The target was the thiosulfate sulfurtransferase GlpE from Pseudomonadota, possibly a single domain of it. The site spanned several helices and the neighbouring strands and loops.

Target sequence: MRTAVLGLALALLLTPAFAGDYQPVDVTKLPEVKQSKLGLYLSAPEAYKMKSEGGAKVLFVDIRTKGEFLFLGTPTVIDQNIPYMEIDDPASWDKKNNRYTMSPNSDFVGAISALATHMNRAKSDPIILICRSGDRSSRAANLLQEAGYTKVYSVVDGFEGDMSPAGRRDVNGWKNANLPWTYKITEGQAYIR

Starting minibinder, 63 residues: QRVLTPTEERFAAKREQLLLMLKAVRRGPAAGSEDSREIMQLIEALLAKLDAEIARYRRENGR

Predicted structure:
Amino acid sequence: MRTAVLGLALALLLTPAFAGDYQPVDVTKLPEVKQSKLGLYLSAPEAYKMKSEGGAKVLFVDIRTKGEFLFLGTPTVIDQNIPYMEIDDPASWDKKNNRYTMSPNSDFVGAISALATHMNRAKSDPIILICRSGDRSSRAANLLQEAGYTKVYSVVDGFEGDMSPAGRRDVNGWKNANLPWTYKITEGQAYIR
Amino acid sequence: QRVLTPTEERFAAKREQLLLMLKAVRRGPAAGSEDSREIMQLIEALLAKLDAEIARYRRENGR
Repeated sequence: MRTAVLGLALALLLTPAFAGDYQPVDVTKLPEVKQSKLGLYLSAPEAYKMKSEGGAKVLFVDIRTKGEFLFLGTPTVIDQNIPYMEIDDPASWDKKNNRYTMSPNSDFVGAISALATHMNRAKSDPIILICRSGDRSSRAANLLQEAGYTKVYSVVDGFEGDMSPAGRRDVNGWKNANLPWTYKITEGQAYIR
Repeated sequence: QRVLTPTEERFAAKREQLLLMLKAVRRGPAAGSEDSREIMQLIEALLAKLDAEIARYRRENGR
């Protein structure tokens, strides 16, 4: 009885975890929509490592819409939500992409600059951008590069990750990597401009 | 009328970013693609809308 119980417990300790496994992103095979001119790419685990090691010396910005930030949660380590795009108001429909139309946040570069100034960061210091799945963050990295920022990293699998063939976001991304995130956002993180 | 109002400063900043966005699309990895052309058309429409808004502001405020 004791030997059989010990053997079973030991077998459980040696088996790998299979449920909900994170699928690593191969940055050498990124779709064009995730590519940036600077070519600075991070997976969600790598972004967490860089921010954890760099602390206040690395800006980590959630560039999703205010609605995404409010209702879907955010990484616990982000410095601020600064939306790159927002859903149009009044609303309109994009029939090609089957979604609400969205427009650029014309305050985006100014808000990044204000955050950098507040945190005493130069344009040569690293910034990590995270969105839902890496498309918006690659576009925003190109914009910041044109504004003179030289170390803009895109989290290529984003907060929620790529969509599986079944239409769910269950393959990669910050949430699926079991990295720290929360629904409990703060006023200091919120985009109030 | 040598000092910009806060509203005029916001207009200038918005316009500058939209111009930077055109530059970023033209110099980006997908330059010349159909998607890039569509994005540039969107930005150009937003610039035209902004310029109309600036002209209205100037007319209404004597600037």

The binder's first helix lay across target P104 to V109 and N142 to E146. The following loop met target E32 and Q35 to K37, and the second helix reached K96 and P104. All structures and binding effects here are a computational model's presumably reasonable estimates, and none was measured. Each design was made from the baseline, the best sequence up to that point, and compared with it.

## Design 1: V25E

V25E was predicted to strengthen binding greatly. The valine, in the first helix, had no consistent partner, whereas glutamate formed a salt bridge with target R139, probably the main gain. Binder L20 also picked up target A147, while binder E34 formed a salt bridge with target K96 and E38 packed against that lysine. This design became the baseline.

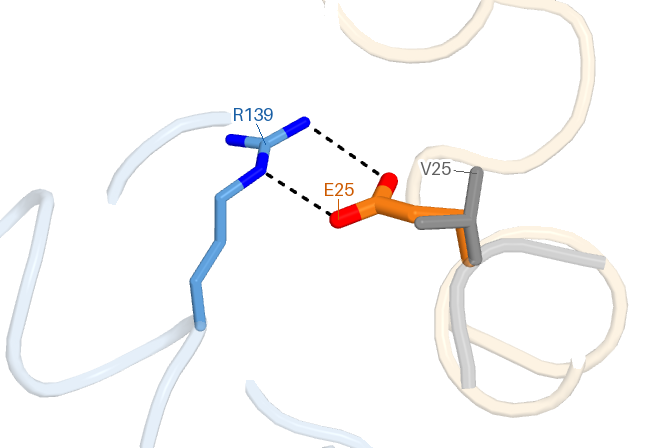
V25E beside target R139, with the old side chain gray, the new one orange and the target blue. Here and below, any dashes link polar atoms that lie close in one sampled model; a bond that most other predictions lack is treated as absent in the text.

## Design 2: Q17L, A24N, E25W

Together, Q17L, A24N and E25W were predicted to impair binding severely and were dropped. The binder could no longer be placed reliably. Leucine cannot reproduce the side-chain hydrogen bonds from Q17 to the backbone of target N105, F108 and V109. Asparagine adds bulk against target N142, and tryptophan removes the charge facing R139. Any of these could have contributed.

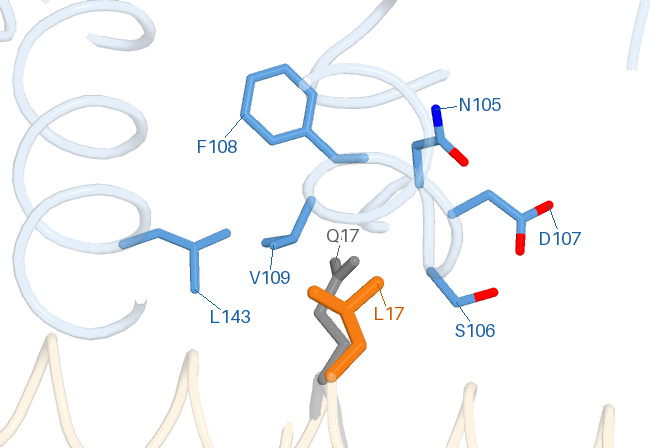
Q17L laid onto the baseline pose, with target N105 to V109 and L143.

## Design 3: L20F, R27E, S33A

The combination of L20F, R27E and S33A was far inferior by the score. In the first helix, F20 touched target E146 and A147 but lost leucine's contact with L143, and E27 traded a salt bridge with target E146 for one with K37. Loop residue 33 only grazed target E32 either way, and binder E38 stopped packing against K96. Poorer hydrophobic fit was a plausible cause, though not an isolated one.

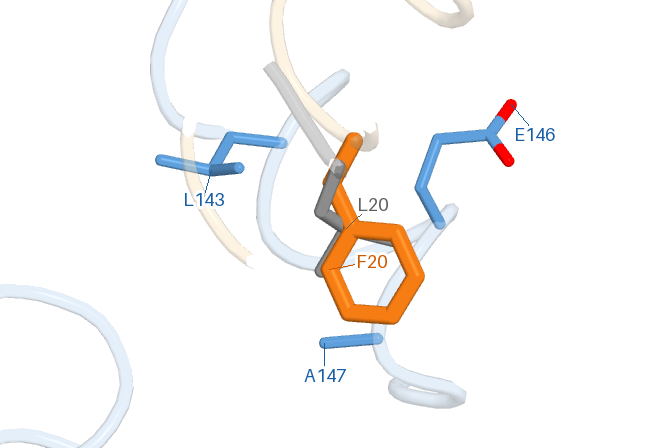
L20F with target L143, E146 and A147.

## Design 4: A24T

A24T was predicted to weaken binding, so alanine stayed. Alanine had rested against target N142, and threonine reached L143 and E146 as well. Binder L18 gained contact with target S106, but Q17 lost its hydrogen bond to N105. The branched side chain may have fitted poorly in this close approach, nudging the helix.

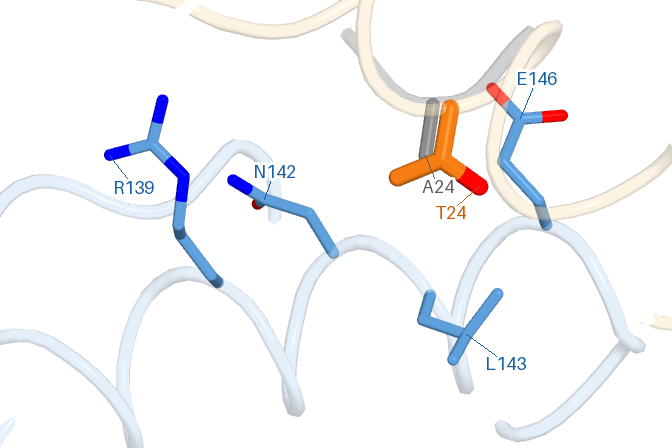
A24T among target R139, N142, L143 and E146.

## Design 5: K23R

K23R left predicted binding essentially unchanged and was not kept. Both basic side chains lay against target E146 and formed a salt bridge with it. Binder Q17 lost its hydrogen bonds to the target backbone, perhaps offset by new packing of L18 against target S106 and A24 against L143.

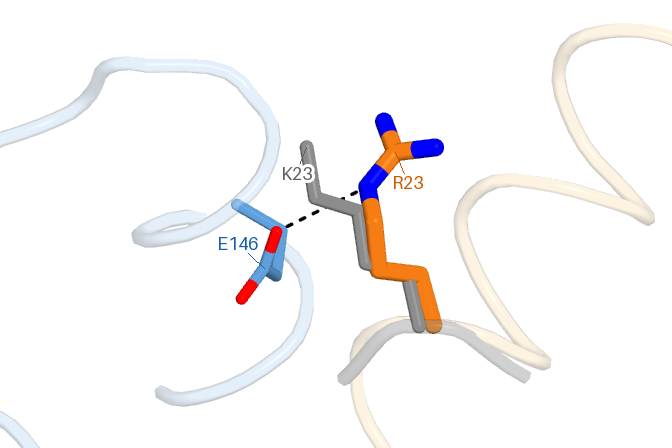
K23R beside target E146.

## Design 6: R27E

By the score, R27E was level with the baseline, which stood. Near the end of the first helix, arginine had paired with target E146 while lying close to the positive K37. Glutamate reversed that arrangement, again leaving one attraction and one repulsion, and binder K14 gained a salt bridge with target D107. This substitution alone therefore did not explain design 3.

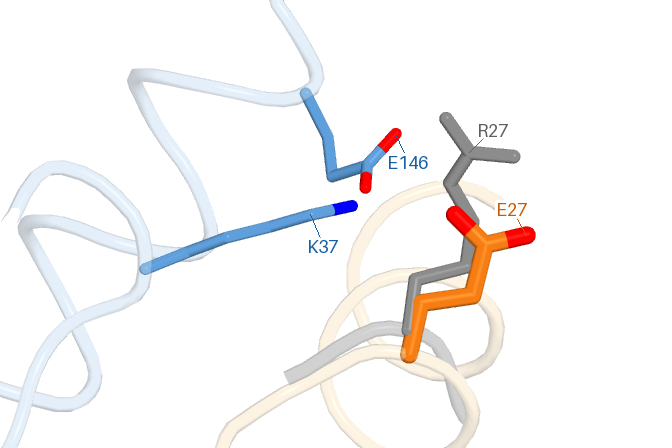
R27E with target K37 and E146.

## Design 7: P29V

P29V was predicted to weaken binding sharply. The loop proline had nestled against target Q35, S36 and K37, and with valine no dependable complex emerged. Since valine is also small and nonpolar, the likely loss was the proline ring and its restraint on the loop backbone.

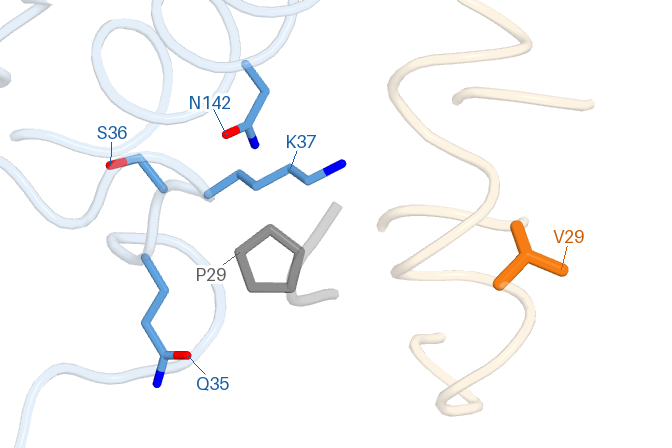
P29V laid onto the baseline pose, near target Q35, S36, K37 and N142.

## Design 8: A24R, A30T, E34Y

With A24R, A30T and E34Y, the design was far inferior by the score, and its placement was uncertain. Previously A24 had touched target N142, A30 had touched E32, and E34 had paired with K96. Crowding by arginine would fit the result for threonine at position 24, but the other substitutions could not be excluded.

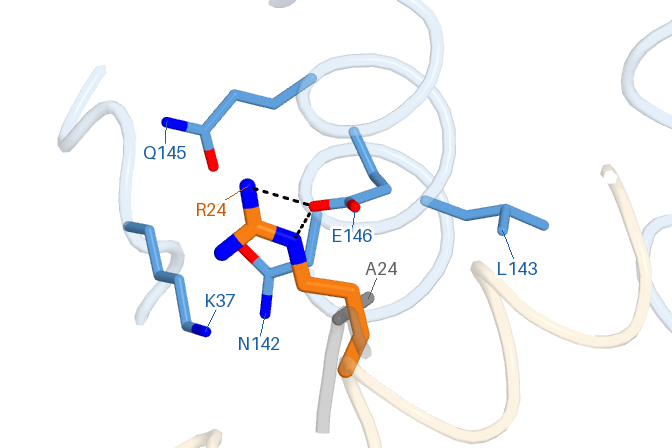
A24R with target K37, N142, L143, Q145 and E146.

## Design 9: R27S

R27S made no appreciable difference to predicted binding, and arginine was retained. Serine replaced the packing and salt bridge at target E146 with a hydrogen bond, and removed the positive charge near K37. Those changes may have roughly cancelled.

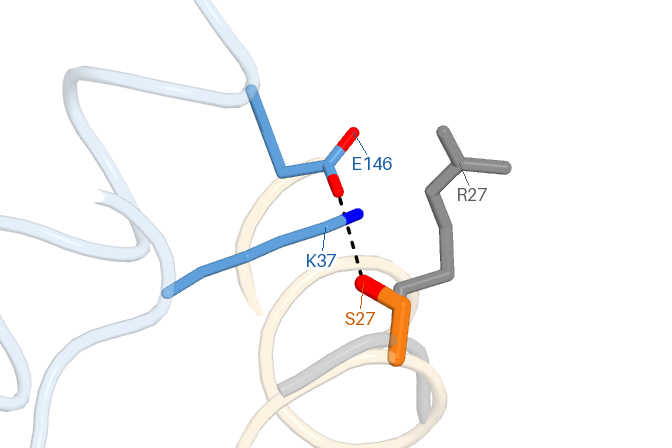
R27S with target K37 and E146.

## Design 10: E25D

E25D was predicted to impair binding, so glutamate stayed. Aspartate still formed the salt bridge with target R139, leaving the decline unexplained by the contacts. Glutamate's extra methylene may have allowed better geometry, and it generally suits a helix better.

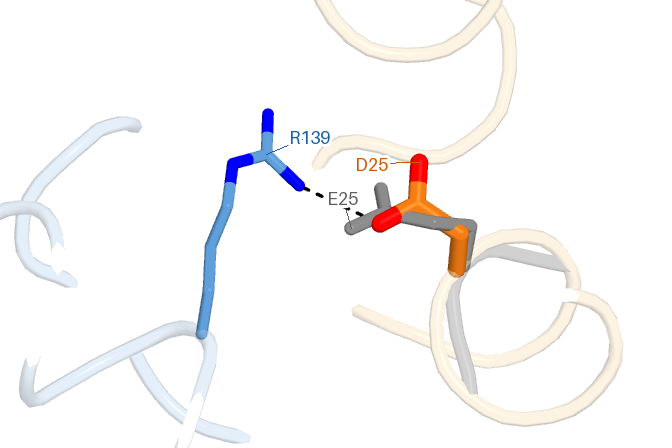
E25D beside target R139.

## Design 11: E34R

E34R scored about the same as the baseline and was not adopted. In the second helix, a salt bridge with target K96 gave way to two neighbouring positive charges. That pairing apparently mattered little, perhaps because binder E38 also engaged the lysine.

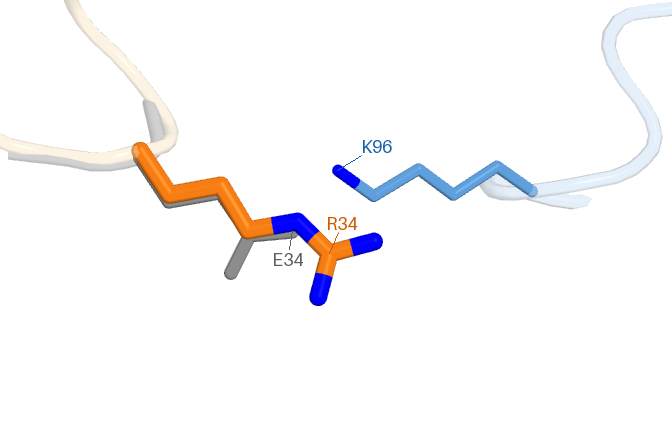
E34R beside target K96.

## Design 12: R27D

Predicted binding held steady with R27D, and the baseline remained. Aspartate gave up the salt bridge with target E146 and put a negative charge near it, while binder K14 again paired with target D107. With glutamate and serine also tolerated, position 27 looked permissive.

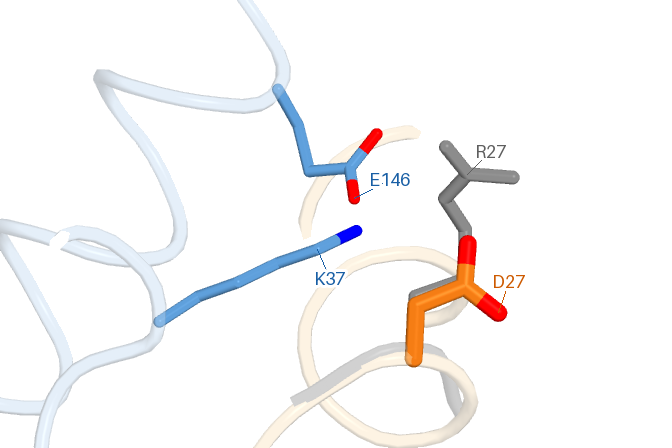
R27D with target K37 and E146.

## Design 13: K14Q, L20F, D35Y

K14Q, L20F and D35Y were jointly predicted to weaken binding and were set aside. Q14 preserved contact with target S106, but F20 again missed L143. Y35 exchanged a salt bridge with target K96 for packing against V33 and R139. Binder K23 also lost its salt bridge with E146, and R27 no longer lay near target K37. Both designs containing L20F had fared poorly, casting suspicion on it, although it was never tested alone.

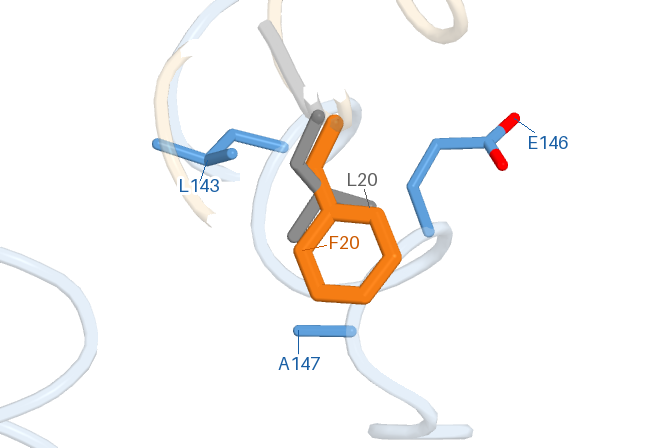
L20F beside target L143, E146 and A147.

## Design 14: Q17N

Q17N was predicted to improve binding and joined the baseline. The shorter amide kept hydrogen bonds to the backbone of target F108 and V109 and packing against S106 and V109, giving up the N105 bond and F108 packing. Binder K14 now paired with target D107, and L18 touched S106. Asparagine may have let the helix settle closer while still satisfying backbone groups at the start of a target helix.

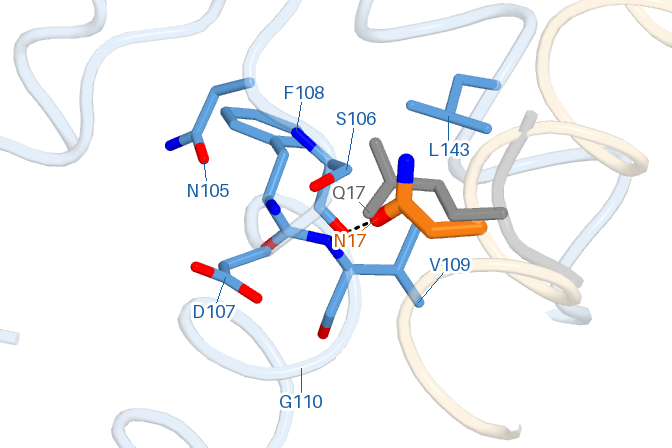
Q17N with target N105 to G110 and L143.

## Design 15: I39M

I39M was neither superior nor inferior by the score, so the baseline kept isoleucine. This second-helix side chain switched from target R139 to M85, apparently exchanging one packing contact for another of similar worth.

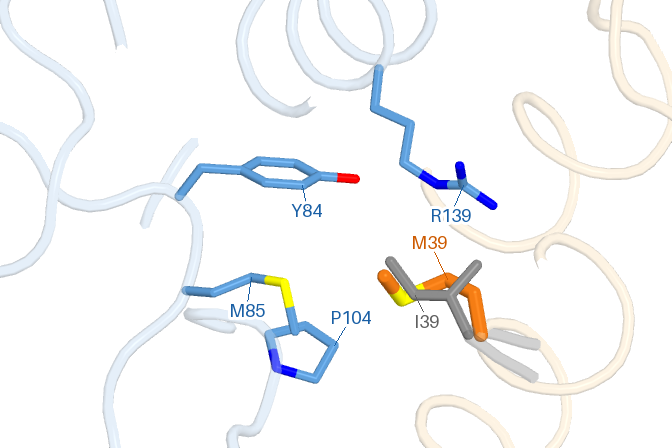
I39M with target Y84, M85, P104 and R139.

## Design 16: M21I, S36Y, L46H

M21I, S36Y and L46H together were predicted to impair binding greatly, with no convincing bound arrangement. M21 had occupied a hydrophobic patch formed by target Y84, P104 and L143, while L46 leaned on P104 and S36 only brushed R139. Branching at 21, bulk at 36 or polarity at 46 could each have disturbed the fit.

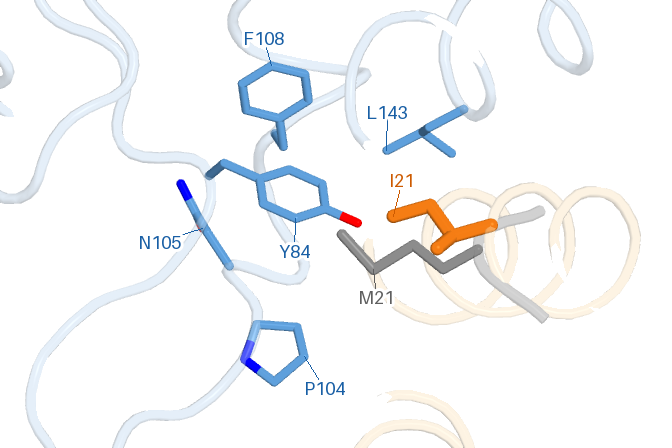
M21I laid onto the baseline pose, with target Y84, P104, N105, F108 and L143.

## Design 17: D35S, I39M, L46K

The design carrying D35S, I39M and L46K was superior by the score, and all three were carried forward. In the preceding baseline, D35 had only skimmed target V33 and R139, whereas serine hydrogen-bonded to R139, including through a backbone contact. M39 added target M85 while retaining R139. K46 lost leucine's packing against target P104, merely grazing it, S103 and S106, but binder I43 now packed there. Since I39M alone had been neutral, the gain probably needed at least one of the others, perhaps through a better fit around R139.

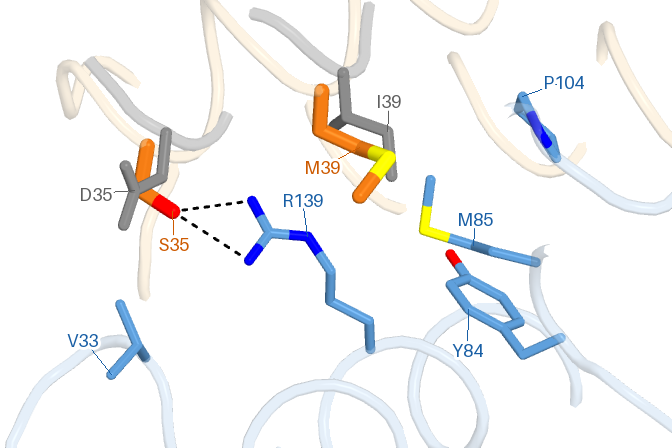
I39M and D35S with target V33, Y84, M85, P104 and R139.

## Design 18: N17M, L18Q, R27M

N17M, L18Q and R27M were predicted to weaken binding drastically and were discarded. No trustworthy placement was found. Methionine at 17 lacks the amide that had bonded to the backbone of target F108 and V109, glutamine replaced the leucine against S106, and M27 could not form a salt bridge with E146. Given the earlier tolerance at 27, the first two substitutions were likelier causes.

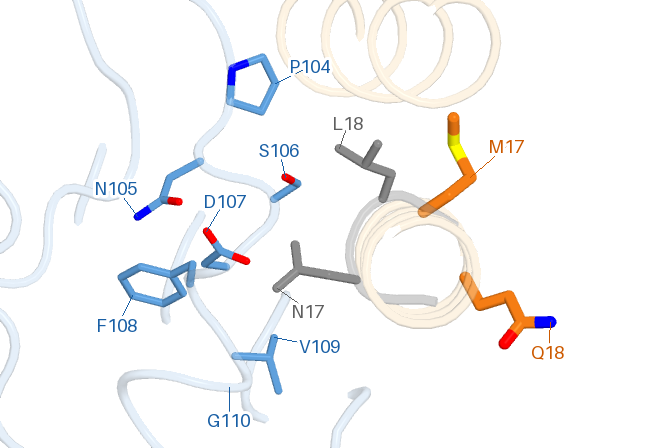
N17M and L18Q laid onto the baseline pose, with target P104 to G110.

## What the predictions favored

The best sequence was design 17, far superior to the start by the score and with a confidently predicted interface. It carried Q17N, V25E, D35S, I39M and L46K.

Final sequence: QRVLTPTEERFAAKRENLLLMLKAERRGPAAGSESSREMMQLIEAKLAKLDAEIARYRRENGR

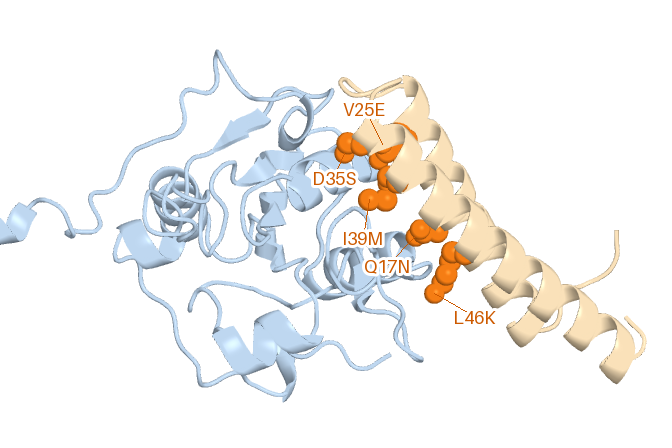
The final complex, with the target pale blue, the binder pale orange and side chains differing from the start as orange spheres.

The predictions most clearly favored an acid at binder position 25 facing target R139, with glutamate preferred to aspartate. They also favored an amide at 17 against the backbone of target F108 and V109, preferably asparagine, a small alanine at 24 against N142, and proline at 29 against the Q35 to K37 loop.

Combined substitutions gave less direct support to leucine at 20 and methionine at 21 around target L143, and to serine at 35 with methionine at 39 around R139. Position 23 accepted either lysine or arginine, while 27 and 34 tolerated charge reversal, so not every salt bridge deserved preserving. The predictions argued against replacing P29, enlarging A24 or shortening E25 and, more tentatively, against a nonpolar side chain at 17 or phenylalanine at 20.